# Minibinder designs against a DUF2384 domain-containing protein

The target is a DUF2384 domain-containing protein from a Gammaproteobacteria bacterium.

Target sequence: MNNVATKMFFRLAEEWGLNRNQQITLLGAPSERTFYRWRSGHIAHLPHDTLERISVLSGIRDATHVLLPIPERANAWVKRPNETFGGRSALDVMLLGRVEHLYQVRRLLESWIA

Starting binder: SLVRVDLVLLSGGIKVIIAPKKDVSYRIEGGILYIRVRDQEFRFPKSDPDYEADKRDVKKILASQ

Backbone model:
Amino acid sequence: MNNVATKMFFRLAEEWGLNRNQQITLLGAPSERTFYRWRSGHIAHLPHDTLERISVLSGIRDATHVLLPIPERANAWVKRPNETFGGRSALDVMLLGRVEHLYQVRRLLESWIA
Amino acid sequence: SLVRVDLVLLSGGIKVIIAPKKDVSYRIEGGILYIRVRDQEFRFPKSDPDYEADKRDVKKILASQ
């Protein structure tokens, strides 16, 4: 079974220590039944929105590792309170639930690379 | 030789600086870590959640060949 996108997401979820509700939110709020089907590998088709979210999340993860080559530091930064986000973490912003929040975090990280 | 110094600032921002190793130093005074890179100095109070990580990373850089 080839479900590269969902395998990438669930690995990221483990690295960031995300609970189930956080994972559901980042994937675009699938039903719990649909979420467990995706986690178990029963994937016939991912919605376009979910594929886009996974792509942006993967870009965020990659940008953190470019900026902070030590994986523990990169993964910890995502949950660190930030003045840039008014005291919220990058993860808190991502959990606001819309795909534009994911792009907001990615753009910030990318601005620090260049 | 050039080294890469990656700092997580008190604000939560990330600073990446490329500098000659000889231009990188640190000191600890009054419970505050000061990391100097060229003409810039960064301070990390012991209460900073990144104090230990920034201290460890700069010490590793200075110990490297």

All structures and binding outcomes here came from computational prediction rather than measurement.

## The binder's acidic patch

Bearing Arg4→Asn/Leu10→Val/Asp50→Leu/Asp54→Tyr, the binder was predicted to bind less strongly than the starting design. No reliable complex emerged. Asp50, in a loop, had formed salt bridges with target Arg73 and Arg80, and Asp54, in the helix, with Arg73. Leucine and tyrosine lack the charge for this, a plausible cost, though the other swaps may have contributed.

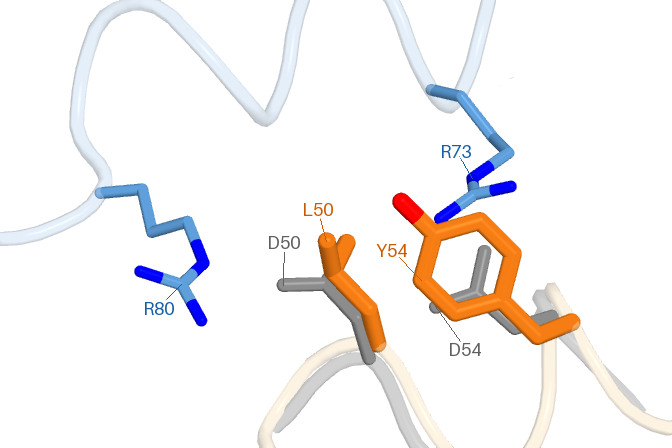
Asp50→Leu/Asp54→Tyr laid onto the earlier pose near Arg73 and Arg80, with old side chains gray, new ones orange and target residues blue. Each close-up shows one of several predicted models, with close polar atoms joined by dashes; the description keeps to bonds found in a majority of the models.

The Arg4→Phe/Asp6→Phe/Asp50→Trp/Asp57→Gln form was expected to grip the target less tightly than the start. Its placement was uncertain. The swaps removed the charges that Asp50 and helix residue Asp57 had offered target Arg73, along with the Arg4 side chain that had hydrogen-bonded to the backbone of target Val66 and Leu67.

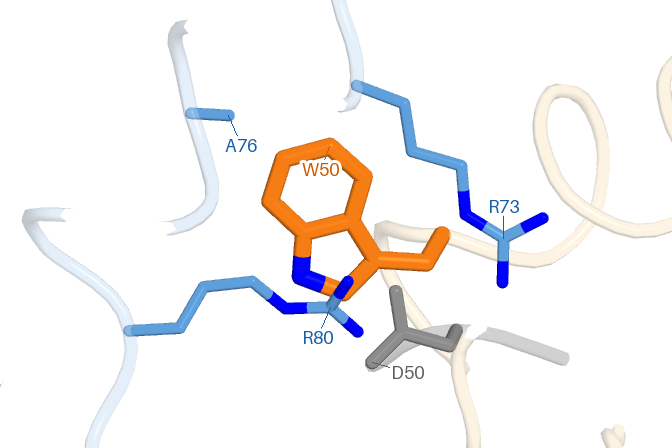
Asp50→Trp with target Arg73, Ala76 and Arg80.

As far as predicted binding went, Leu10→Met/Val16→Thr/Asp50→Lys/Asp54→Tyr was detrimental. The modelling did not settle on a binding mode. Both acids had paired with target arginines, and lysine would bring a positive charge toward them, so repulsion may have played a part.

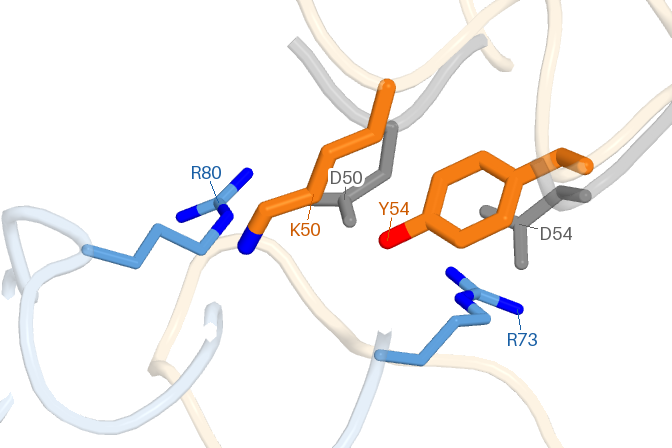
Asp50→Lys/Asp54→Tyr laid onto the earlier pose beside target Arg73 and Arg80.

## The first strand and its neighbours

With Asp6→Thr/Val8→Leu/Leu10→Pro/Asp54→Asn, the binder was computed to bind less strongly. Val8, on the first strand, had rested against target Leu68 and Arg80, while Asp6 had only grazed the target. Leucine branches farther from the backbone than valine and might have fitted differently, but without a dependable structure no swap could be singled out.

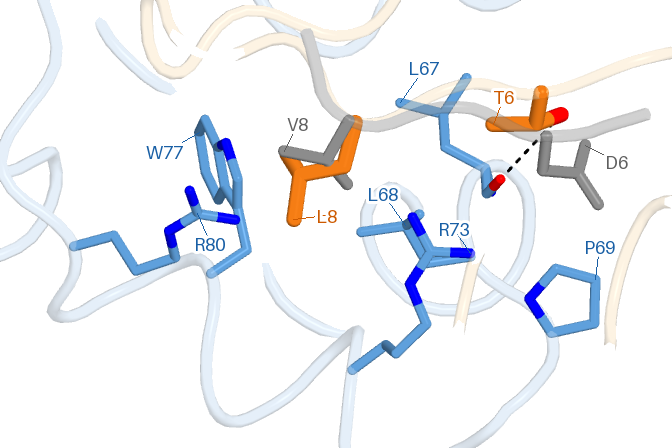
Val8→Leu/Asp6→Thr with target Leu67, Leu68, Pro69, Arg73, Trp77 and Arg80.

The Leu9→Phe/Pro49→Lys form had a looser predicted grip. It had no convincing position on the target. Leu9 had bonded to target Arg80 through its backbone, and loop residue Pro49 had brushed the same arginine, so the old contacts explained little. The starting design remained the best so far.

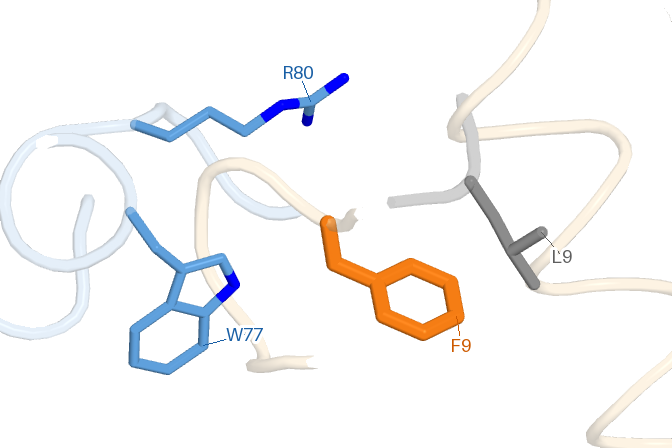
Leu9→Phe laid onto the earlier pose near target Trp77 and Arg80.

For modelled binding, Asp6→Ser/Val8→Ile/Asp54→Asn was beneficial. Ser6 gained a hydrogen bond to the backbone of target Leu67. Ile8 kept valine's packing and also reached target Arg73 and Trp77, suggesting there had been room for an extra carbon. Asn54 held Arg73 by a hydrogen bond in place of the salt bridge. Nearby, binder Val16 settled against Leu67, while Arg4 lost its bond to that residue. All three swaps were carried forward.

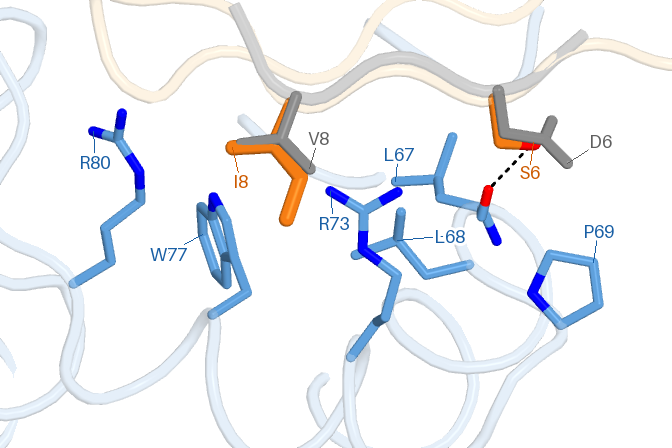
Val8→Ile/Asp6→Ser with target Leu67, Leu68, Pro69, Arg73, Trp77 and Arg80.

## The turn and second strand

Carrying Leu10→Tyr/Ser11→Gly/Ile14→Val, the binder was predicted to bind less strongly than the best design so far. No trustworthy complex formed. Ser11, in the turn, had lain against target Glu83 and bonded to it backbone to backbone. Ile14, on the second strand, had packed against target Leu67, Leu68, Trp77 and Trp112. Glycine could have loosened the turn, and valine could have underfilled that hydrophobic patch.

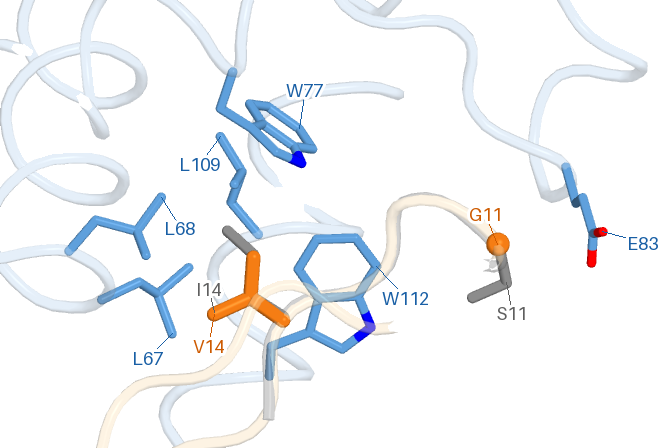
Ile14→Val/Ser11→Gly with target Leu67, Leu68, Trp77, Glu83, Leu109 and Trp112.

The Arg4→Leu/Ile14→Val form was expected to grip far less tightly. Its position was again unresolved. Leucine could not reproduce Arg4's remaining hydrogen bond to target Val66. Valine's second appearance in a weakened design hinted that position 14 needed isoleucine's full length, although that swap was never tested alone.

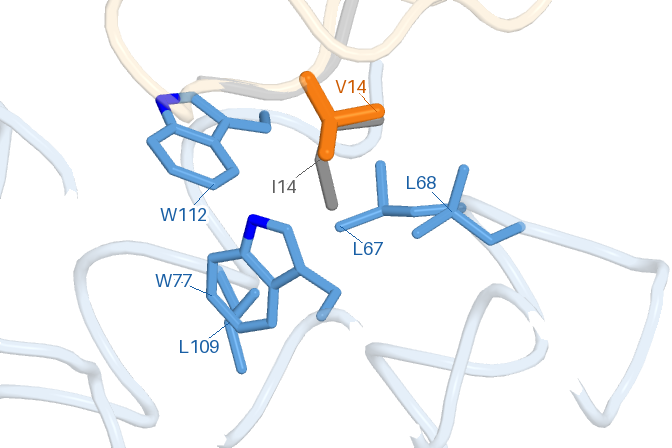
Ile14→Val among target Leu67, Leu68, Trp77, Leu109 and Trp112.

## The helix and outlying positions

In terms of predicted binding, Leu10→Pro/Ala53→Ser was highly beneficial. Ser53, in the helix, preserved alanine's packing against target Arg73 and added a hydrogen bond to it. Pro10 restored a backbone bond to target Arg80 that Leu10 had by then lost, perhaps by stiffening the turn. Ser6 also gained a backbone bond to Arg73, while Asp50 lost its salt bridge there. Pro10 had earlier appeared in a weaker design, so its value may have depended on the accompanying swaps. Both changes were kept.

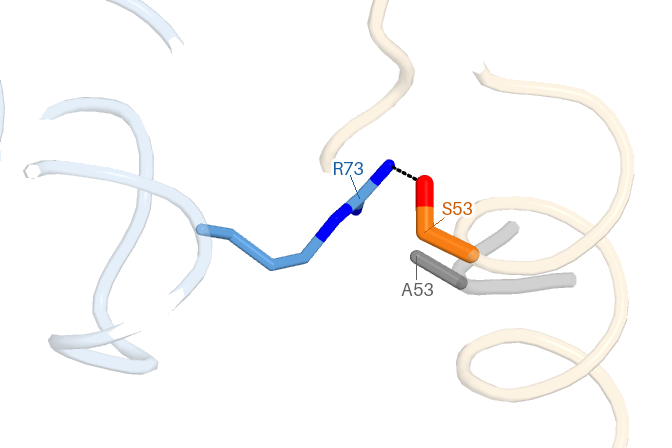
Ala53→Ser beside target Arg73.

With Ile18→Thr/Tyr34→Val/Lys60→Ala, the binder was modelled to bind more strongly. These positions, on the second strand, fourth strand and helix, made no lasting contact with the target before or after, so the contacts did not explain the gain. This became the best design so far.

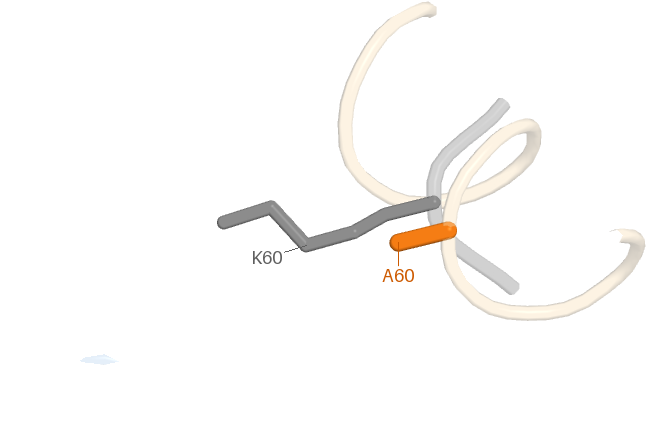
Lys60→Ala, with no target residue near enough to be drawn.

## Around target Leu67 and Arg73

The Ser6→Leu/Leu9→Met form was computed to grip much less tightly. No credible binding mode was found. Ser6 had hydrogen-bonded to the backbone of target Leu67, which leucine's larger, nonpolar side chain cannot do. That seemed the likelier cause, since Leu9's bond to target Arg80 had used only its backbone.

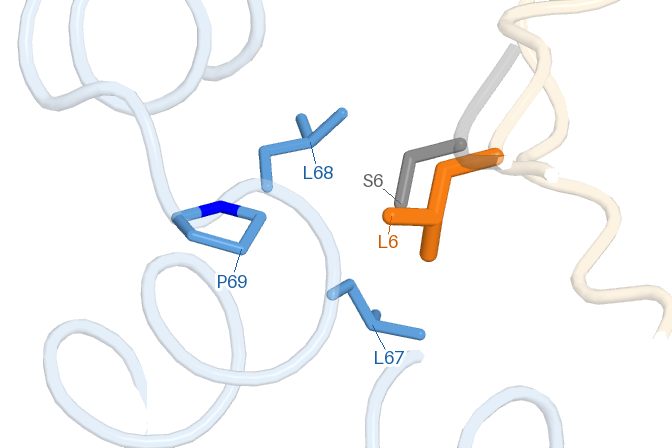
Ser6→Leu near target Leu67, Leu68 and Pro69.

For expected binding, Leu9→Phe/Asp57→Pro was detrimental. Pro57 lay against target Ile70 and Arg73 but lacked aspartate's salt bridge to Arg73, and proline can also distort a helix. Phe9 only skimmed target Arg80, where Leu9 had made a backbone bond, and binder Asp48 lost its salt bridge to Arg80. The new packing apparently did not repay these losses, even with a new backbone bond from Ser53 to Arg73.

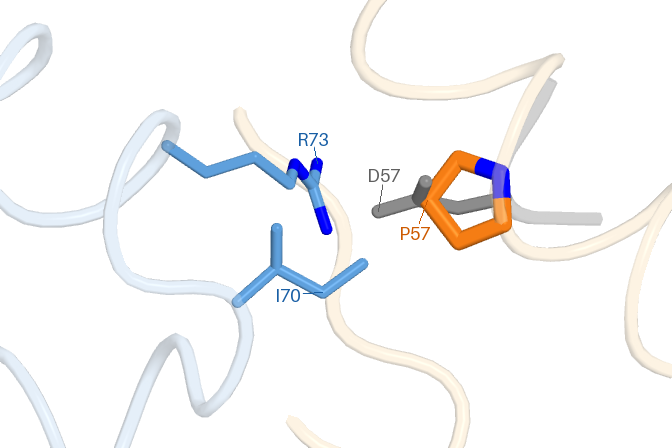
Asp57→Pro with target Ile70 and Arg73.

Bearing Arg4→Pro/Ser6→Phe/Asp50→Glu, the binder was predicted to bind far less strongly. It could not be placed with confidence. Proline and phenylalanine removed the side chains that had bonded to the backbone of target Val66 and Leu67, and proline suits a strand poorly. Glu50 retained the charge that had paired with target Arg80, though on a longer side chain.

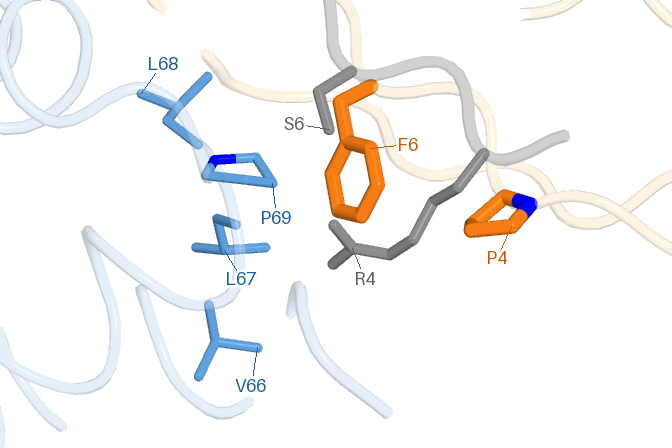
Ser6→Phe/Arg4→Pro with target Val66, Leu67, Leu68 and Pro69.

The Arg4→Gln/Asp50→Ser/Arg56→Leu/Asp57→Glu form had a tighter predicted grip. Arg56, in the helix, had held a positive charge close to target Arg73, and leucine probably relieved that repulsion while making little contact itself. Glu57 preserved the packing and salt bridge with Arg73, and Ser50 replaced a salt bridge to target Arg80 with a hydrogen bond. Gln4 made no steady contact. Binder Ile8 and Ser53 stopped packing against Arg73, though Ser53 gained a backbone bond to it.

All four swaps were carried forward. They showed that neither Arg4 nor an acid at position 50 was essential, so losing these could not fully account for the earlier setbacks.

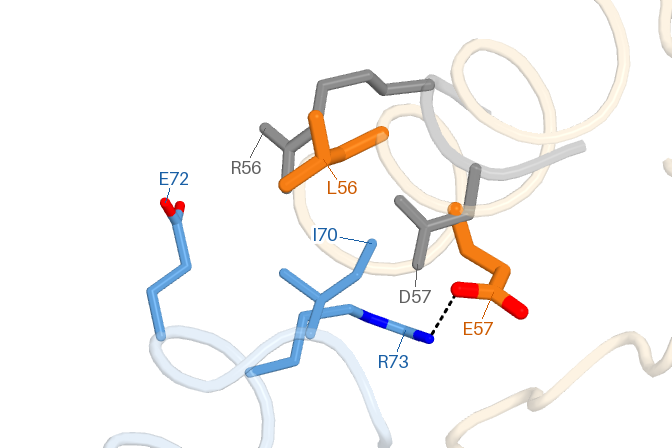
Asp57→Glu/Arg56→Leu with target Ile70, Glu72 and Arg73.

## The strand edge and turn

As far as computed binding went, Ser6→Met/Pro10→Phe was strongly detrimental. The complex was too uncertain to read new contacts from. Methionine lacked the hydroxyl that had bonded to target Leu67, and phenylalanine removed proline's constraint where the turn met target Arg80. Either could have unsettled the interface.

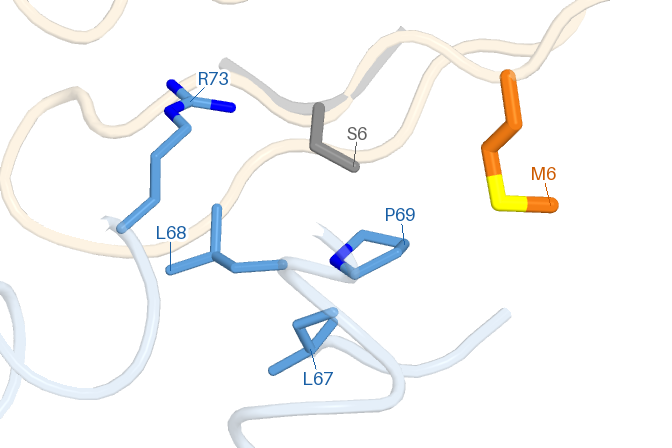
Ser6→Met laid onto the earlier pose near target Leu67, Leu68, Pro69 and Arg73.

With Ser6→Asn/Asn54→His, the binder was expected to bind much less strongly. Yet Asn6 kept serine's bonds to target Leu67 and Arg73, and His54 still hydrogen-bonded to Arg73. Binder Ile8 and Glu57 even gained packing, against target Arg73 and Ile70 respectively, while Ser53 lost its backbone bond to Arg73. The larger side chains may have fitted less comfortably, but the contacts did not explain so large a drop.

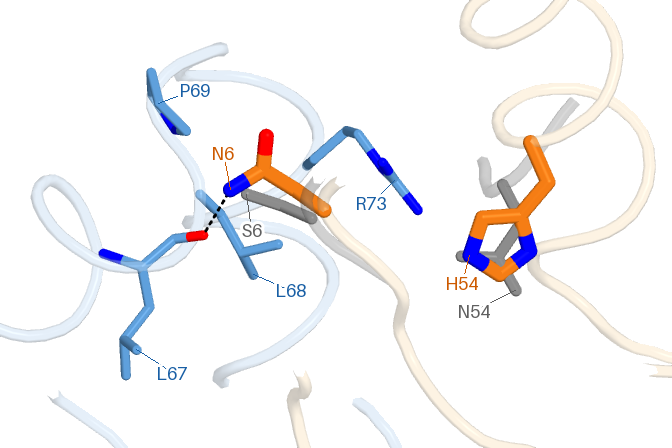
Ser6→Asn/Asn54→His with target Leu67, Leu68, Pro69 and Arg73.

The Ser11→Leu/Val16→Ile/Asp48→Asn/Leu56→Val form was predicted to grip far less tightly. No reliable arrangement emerged. Ser11 had sat against target Glu83 and Val16 against target Leu67, so bulkier residues may have crowded those spots. Asn48 also gave up the charge that had paired with target Arg80. These effects could not be separated.

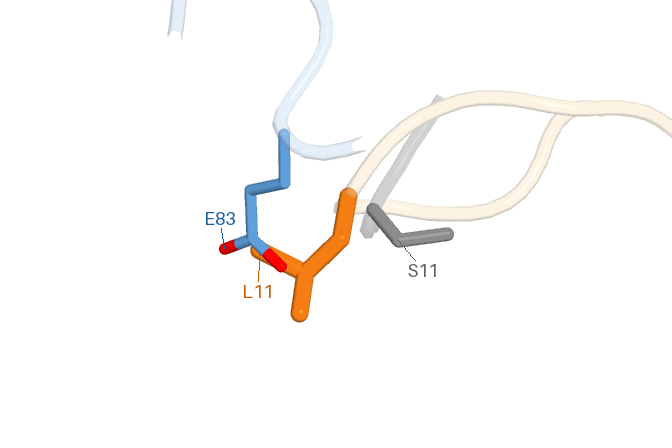
Ser11→Leu laid onto the earlier pose beside target Glu83.

## What the target wants from a binder

The best design overall was the one completed by Arg4→Gln/Asp50→Ser/Arg56→Leu/Asp57→Glu. It also carried Asp6→Ser/Val8→Ile/Asp54→Asn, Leu10→Pro/Ala53→Ser and Ile18→Thr/Tyr34→Val/Lys60→Ala. Its interface was modelled with confidence, and its predicted binding was far stronger than that of the start.

Final binder: SLVQVSLILPSGGIKVITAPKKDVSYRIEGGILVIRVRDQEFRFPKSDPSYESNKLEVKAILASQ

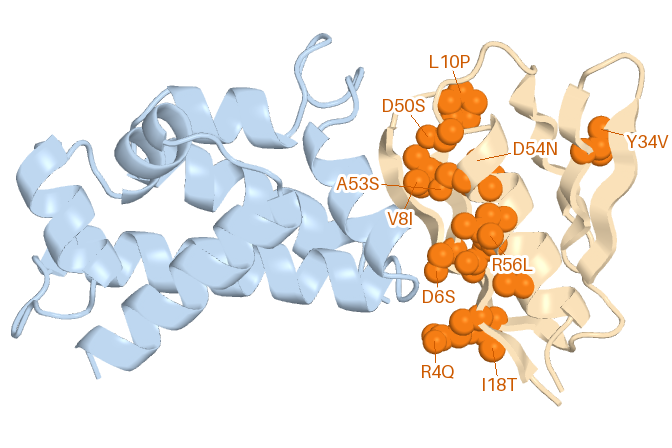
The whole final complex, with the target pale blue, the binder pale orange and the side chains that differ from the start as orange spheres.

Because swaps always came in groups, preferences at single positions remained inferences. The predictions favored branched hydrophobic residues on the binder's first two strands: Ile8 against target Leu68, Trp77 and Arg80, Ile14 against Leu67, Leu68, Trp77 and Trp112, and Val16 against Leu67. At position 6 they favored a small serine bonding to the backbone of target Leu67. In the turn, binder Pro10, Ser11 and Gly12 supplied backbone bonds to target Arg80, Glu83 and Trp77, respectively.

Around the target's arginines, the predictions favored a mix of acids and small, neutral hydrogen-bonding residues. Binder Asp48 and Ser50 met Arg80, while Ser53, Asn54 and Glu57 met Arg73, with an uncharged residue at position 56.

The changes to avoid, on this predicted evidence, were anything larger than serine at position 6, shortening Ile14, replacing Leu9 or Ser11, bulky residues at positions 50 and 54, removing the acid at 48 or 57, and positive charge close to target Arg73 or Arg80.